# Binding a DZF domain-containing protein from Strongylidae

Target sequence: MLETQFCLFLPVFRVALSAKEIQPSVLSSLPRFIAGLPSSAISPDDGKRIIEATTRTLNTGQIPMTTILVCLESLGLLAKRVSYDFSDAEVMMVVGATTQALAHPKRIVRQKGAAIRNIW

Starting binder: SKEKIEAQKKKIKKDFKKNEKLIKALEKELGEDDDNVQFLKKFLKAIKNVFEEEEKKGEMDEFIESIMNQ

The predicted pose of the binder on its target:
């Protein structure tokens, strides 16, 4: 059980989330890091930053399919892992950002987008 | 202020060192090939690259200020 050890990385994680653009290598690590944390470890501020970073990325044009899938997976895991209620504004950001995925040429992206919309 | 920015930089560097020590301790306990050890190494490296990239762009002080304002 490494949940306690993953929590010790939260201070440096917040550094990565403060960049204007989240780095692809940080994005690729998000799902596993979120999944490894205890449910109470993600503060409302941390959740807000994750939502902002992932939705900003999703709203960027011409991003790789793998980046889209990582952002969607991160949002799904976030919703399952937090112990607080998201604001209406946060929900609207996620709903808006997933709209592009629902119209994506690849079926796997459309399916993932629909799954995230059902969770949110 | 410049003093607050430098203090925040020291805090961030201290946090990195703490996490590096933790990874080494986990590596000794669980082995170099452990999936969690390998993930945490990659994770910390990715985060350090964020810090290094801001320094290369000459935007480190603005970056630190953004961290402090949150």

All structures and changes in binding described here are computed predictions, not measurements.

## Helix 2 and the edges of the site

Problem 1. Binder F43, in helix 2, rests against target F9, F13, S29 and F33, while I67, in helix 3, touches target V15 and S18. Assess whether F43R with I67L damages predicted binding.

Solution. It does; predicted binding suffers badly, and no reliable pose emerges. A charged arginine probably fits poorly among three aromatic rings, though I67L may contribute. The starting binder remains the parent sequence, the best so far, on which the next step builds.

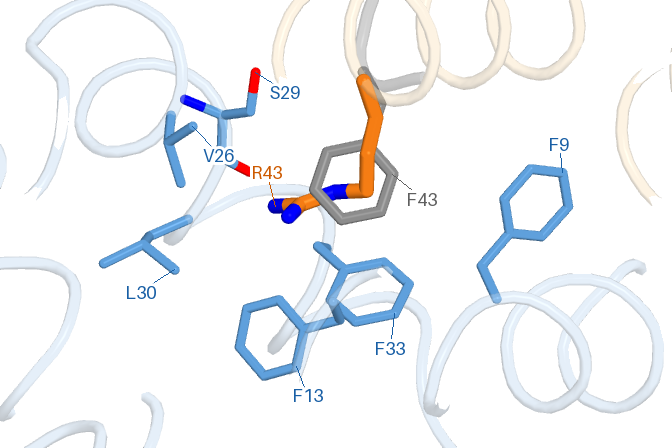
F43R laid onto the earlier pose near target F9, F13 and F33, with the old side chain gray, the new one orange and target residues blue. Each close-up shows one of several predicted models, with close polar atoms joined by dashes; the discussion ignores those that don't recur across predictions.

Problem 2. Binder E54 (helix 2) only grazes target A19, as S66 (helix 3) does target S18. Does the E54Y, S66Q variant hold on to the target more tightly?

Solution. Seemingly yes, by prediction. Y54 lies against target A19, while Q66 hydrogen-bonds to the backbone of target S18 and reaches K20. Larger side chains plausibly close gaps at this edge, though neither change can be credited alone. Both enter the parent sequence.

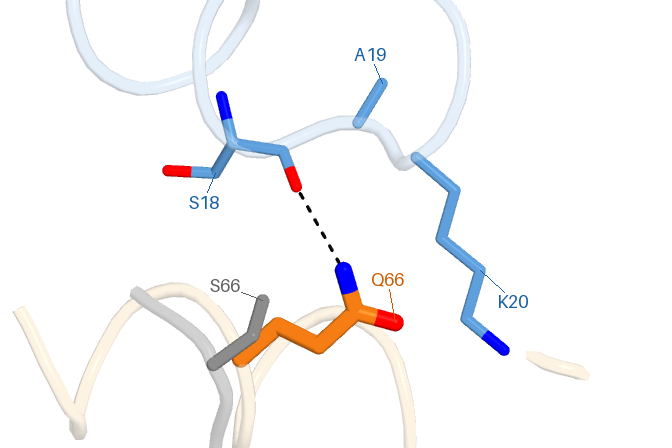
S66Q beside target S18, A19 and K20.

Problem 3. Binder L30, in helix 1, now just brushes target L2. Does L30Y make this a better binder?

Solution. No, a worse one in the prediction. Y30 finds no lasting contact, and binder F43 slips off target F9. The larger ring may disturb the binder's own packing while gaining nothing. L30 stays.

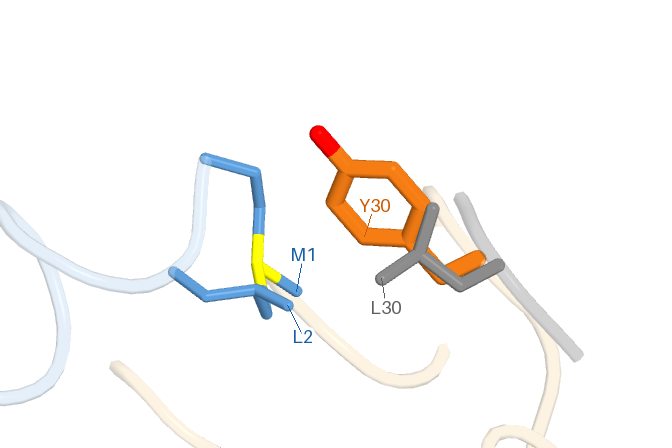
L30Y near target M1 and L2.

Problem 4. Binder Q70, the C-terminal residue, hydrogen-bonds to target S18 and lies against both S18 and R49. Does Q70L bring about stronger binding than the parent sequence has?

Solution. No, predicted binding weakens. L70 touches target R49 and hydrogen-bonds to it through the backbone, but leucine has no polar side-chain group to offer target S18. That missing bond is the likely cost, and Q70 is retained.

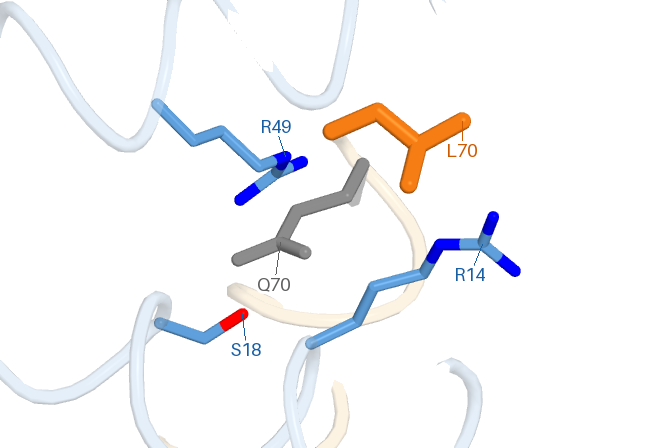
Q70L among target R14, S18 and R49.

## The face formed by helices 1 and 2

Problem 5. In helix 2, binder L40 sits on target F6 and F9, and E53 scarcely reaches target Q23. Is the L40F, E53T variant worse at binding than the parent sequence?

Solution. Yes, it is predicted to be far worse. F40 meets the same two rings and T53 hydrogen-bonds to target Q23, but binder N19, D35 and F43 lose contacts with target V12, R32 and S29, respectively. Extra bulk at position 40 may displace its neighbours, although this step cannot separate the changes. Neither is kept.

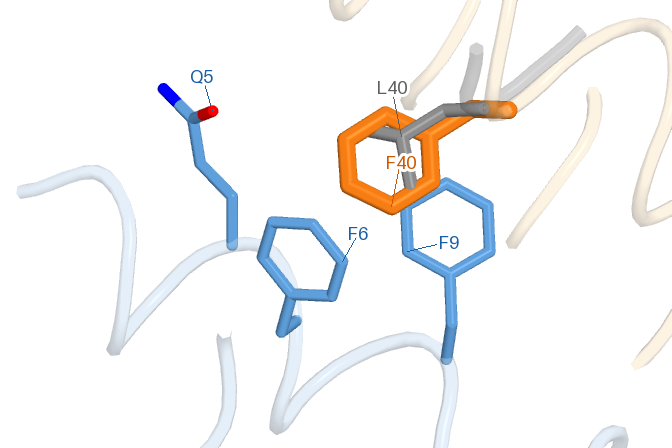
L40F against target Q5, F6 and F9.

Problem 6. Binder F16 (helix 1) covers target V12, and I47 (helix 2) touches target V12 and A16. Assess whether F16V with I47W damages binding.

Solution. It does; modelled binding falls sharply. V16 still meets target V12, and W47 spreads over target V12, F13, A16, L17, V26 and L30. However, binder D35 loses its backbone hydrogen bond to target R32. Tryptophan may wedge the surfaces apart, or valine may leave a hollow, so touching more residues need not mean a better fit. Both changes are dropped.

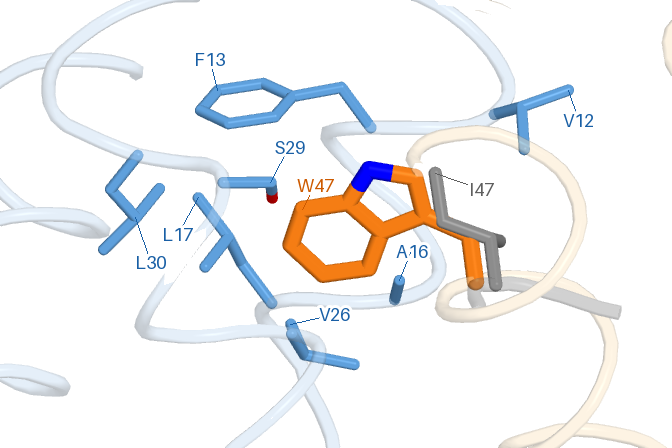
I47W amid target V12, F13, A16, L17, V26 and L30.

Problem 7. Binder I47 contacts target V12 and A16, and Q70 contacts target S18 and R49. Does the I47V, Q70E variant grip the target more tightly?

Solution. Seemingly not; its predicted grip loosens greatly. V47 touches target V12, V15 and A16, while E70 keeps the hydrogen bond to target S18 and forms a salt bridge with R49. These contacts look favorable and do not explain the loss. Perhaps valine underfills its space and an exposed salt bridge repays little. The parent sequence stands.

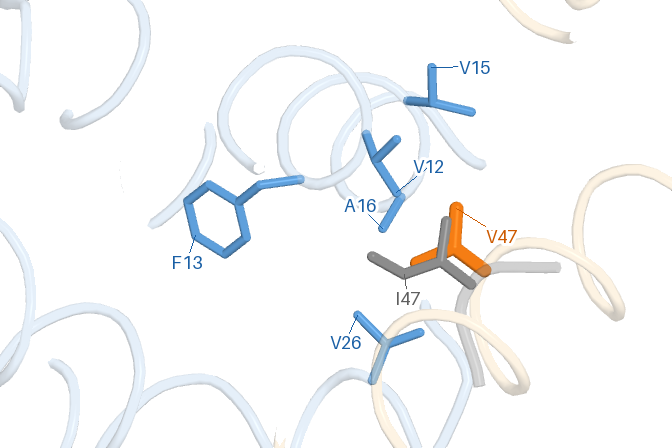
I47V near target V12, V15 and A16.

Problem 8. Binder L26 (helix 1) leans on target Q5, and N36 (helix 2) hydrogen-bonds to target R32. Do L26P and N36H make a better binder?

Solution. No, a far worse one by prediction, with no dependable pose. Proline lacks the backbone NH that a helix needs and probably distorts helix 1. Histidine may also fail to reproduce the bond to target R32. Neither is adopted.

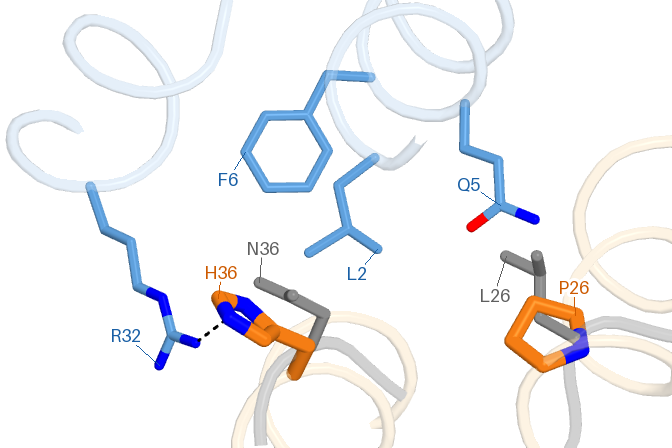
N36H and L26P with target L2, Q5, F6 and R32.

Problem 9. Binder F43 nestles among target residues that include F13, S29 and F33. Does F43Y bring about stronger binding than that of the parent sequence?

Solution. No, computed binding weakens drastically, and the binder cannot be placed with confidence. The only difference is a hydroxyl, which probably lacks room or a hydrogen-bond partner. Together with step 1, this suggests a snug pocket that disfavors polar groups. F43 stays.

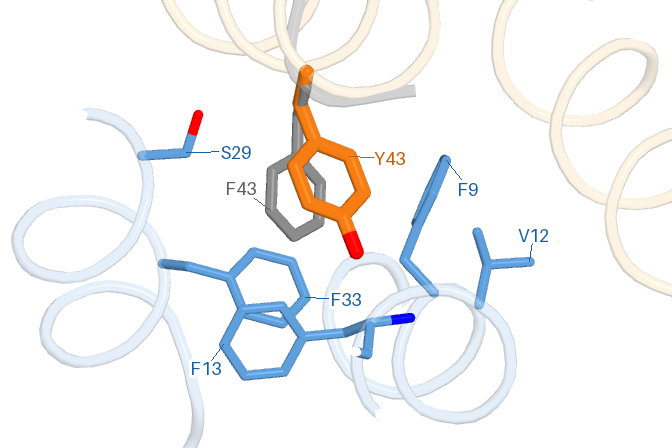
F43Y beside target F9, V12, F13, S29 and F33.

Problem 10. Binder I23 (helix 1) touches target F9, and L40 touches target F6 and F9. Is the I23V, L40R variant worse at binding than the parent sequence?

Solution. Yes, much worse in the model, and the pose shifts. V23 has no stable contact, R40 only skims target L2, and binder I12, F16 and N19 lose contacts with target V15, V12 and L8, respectively. Shortening one side chain and charging the other likely spoils the nonpolar cover over target F9. Both changes are discarded.

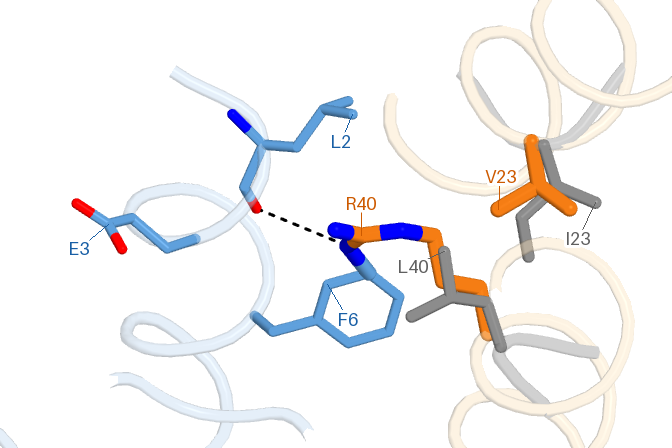
L40R and I23V near target L2, E3 and F6, with the old binder laid onto the new pose.

Problem 11. Binder F39, in helix 2, spans target F6, S29, R32 and F33. Assess whether F39I damages binding.

Solution. It does; predicted binding suffers heavily. I39 keeps target S29 and R32 but reaches neither F6 nor F33. Being hydrophobic is evidently not enough here: a broad, flat ring seems necessary to bridge the target's two phenylalanines. F39 remains.

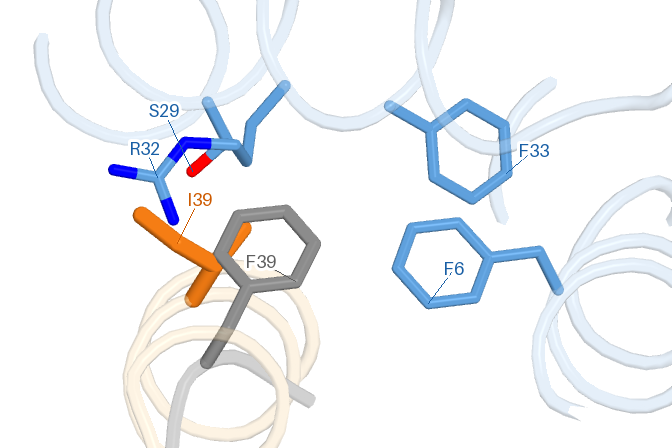
F39I with target F6, S29, R32 and F33.

Problem 12. In helix 1, binder D15 lies on target P11, and I23 on target F9. Does the D15N, I23R variant hold the target more tightly?

Solution. Seemingly not; its predicted grip is far looser, and no trustworthy pose is found. D15N removes a charge with little change in shape, whereas I23R brings a long, charged side chain to a nonpolar patch. The latter is the likelier cause, though it is not tested alone. Neither carries forward.

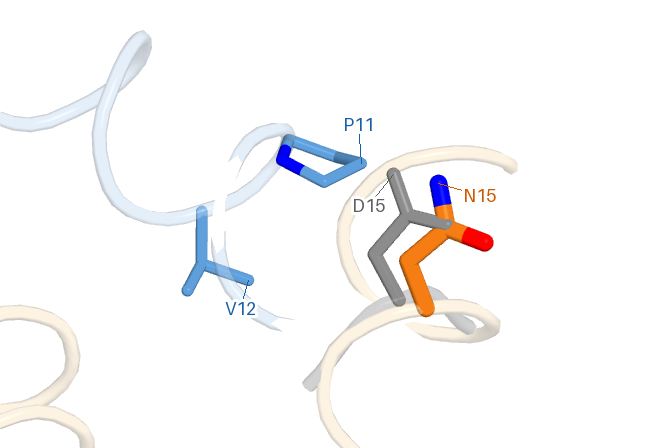
D15N laid onto the earlier pose beside target P11 and V12.

## The C-terminus, the rim and the centre

Problem 13. Binder Q70 hydrogen-bonds to target S18 and rests against R49. Does Q70N make this a better binder?

Solution. Yes, the prediction says it does. N70 preserves the bond to target S18 and the packing on R49, and adds a backbone hydrogen bond to R49. The shorter amide apparently allows both bonds at once, whereas leucine makes only the backbone one. Q70N joins the parent sequence.

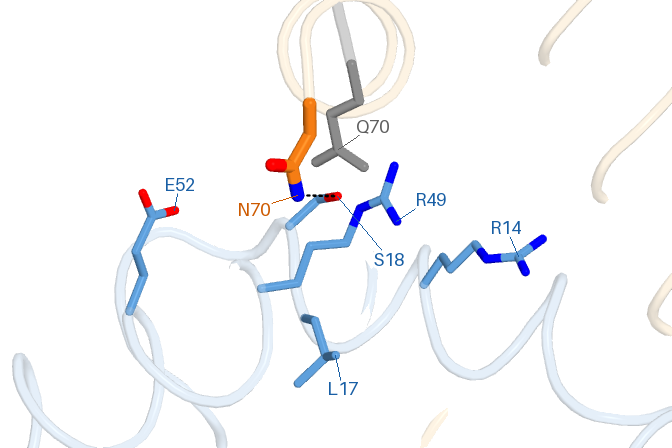
Q70N among target R14, S18, R49 and E52.

Problem 14. Binder F63, in helix 3, covers target V15, S18 and A19, while N70 links target S18 and R49. Do F63R and N70Q bring about stronger binding than the parent sequence has?

Solution. No, modelled binding weakens. R63 hydrogen-bonds to the backbone of target S18 but leaves V15 and A19, and Q70 only brushes target D45 and R49. Binder Y54 and Q66 also lose hydrogen bonds to the target backbone. The return to glutamine undoes the gain of step 13, so the cost of F63R itself is uncertain. Both changes are rejected.

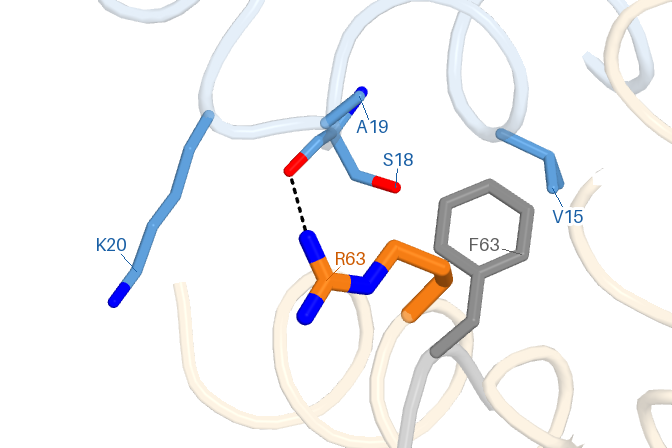
F63R near target V15, S18, A19 and K20.

Problem 15. In helix 2, binder A46 touches target S25, and E53 now hydrogen-bonds to target Q23. Is the A46D, E53G variant worse at binding than the parent sequence?

Solution. No, it is predicted to be better. D46 merely grazes target S25 and V26, G53 makes no persistent contact, and binder Y54 loses its contacts with target A19 and K20. The contacts do not account for the gain, nor can it be assigned to either change. Both pass into the parent sequence.

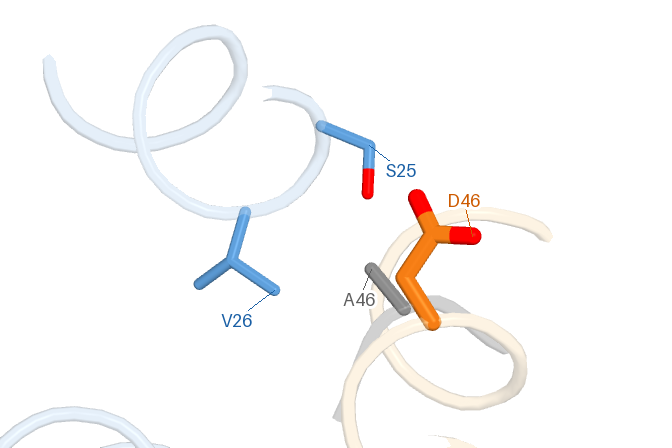
A46D beside target S25 and V26.

Problem 16. Binder N19, in helix 1, hydrogen-bonds to the backbone of target L8 and touches F9, while L40 sits on target F6 and F9. Assess whether N19H with L40F damages binding.

Solution. It does; predicted binding drops steeply. H19 keeps the hydrogen bond and packs against target L8, F9 and V12, and F40 adds target Q5, but binder D15 leaves target P11. Two added rings may crowd target F9. L40F also features in step 5, which makes it a suspect without isolating it. The parent sequence is unchanged.

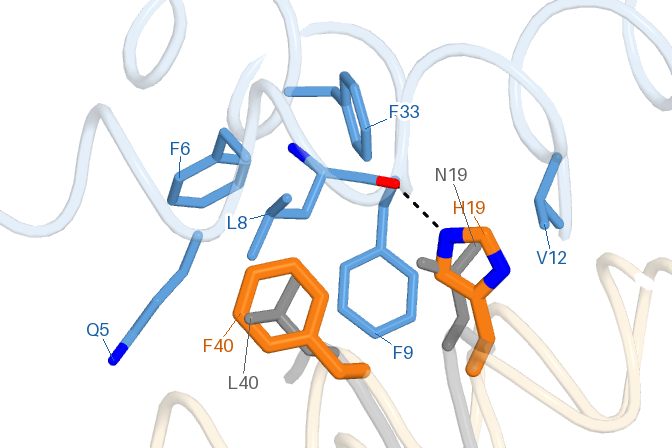
N19H and L40F around target Q5, F6, L8, F9 and V12.

## The whole interface

The best design comes from step 15 and carries A46D, E53G, E54Y, S66Q and Q70N. It is predicted to bind far better than the starting binder, in a confidently modelled pose.

Its sequence: SKEKIEAQKKKIKKDFKKNEKLIKALEKELGEDDDNVQFLKKFLKDIKNVFEGYEKKGEMDEFIEQIMNN

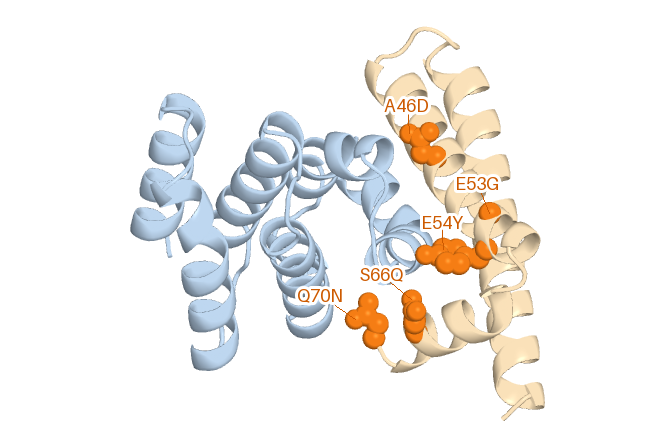
The final complex, with the target pale blue, the binder pale orange and side chains that differ from the start as orange spheres.

The predictions favor a closely fitted nonpolar centre. Binder positions 39 and 43 have the clearest preference, for phenylalanine, against the target surface formed by F6, F13, S29 and F33. Changes tested only in pairs suggest keeping medium aliphatic side chains at binder I23, L40 and I47, over target F6, F9, V12 and A16, and rings at binder F16 and F63, over target V12 and V15.

Around this centre, the favored design uses neutral amides: binder N19 bonds to the backbone of target L8, N36 to target R32, Q66 to the backbone of target S18, and N70 to target S18 and R49. Every predicted gain comes from the rim or the C-terminus.

The predictions argue against charge, a hydroxyl or altered bulk in the centre, proline in helix 1, tyrosine at binder position 30 and leucine at position 70. An extra contact or salt bridge is not in itself a sign of a better design.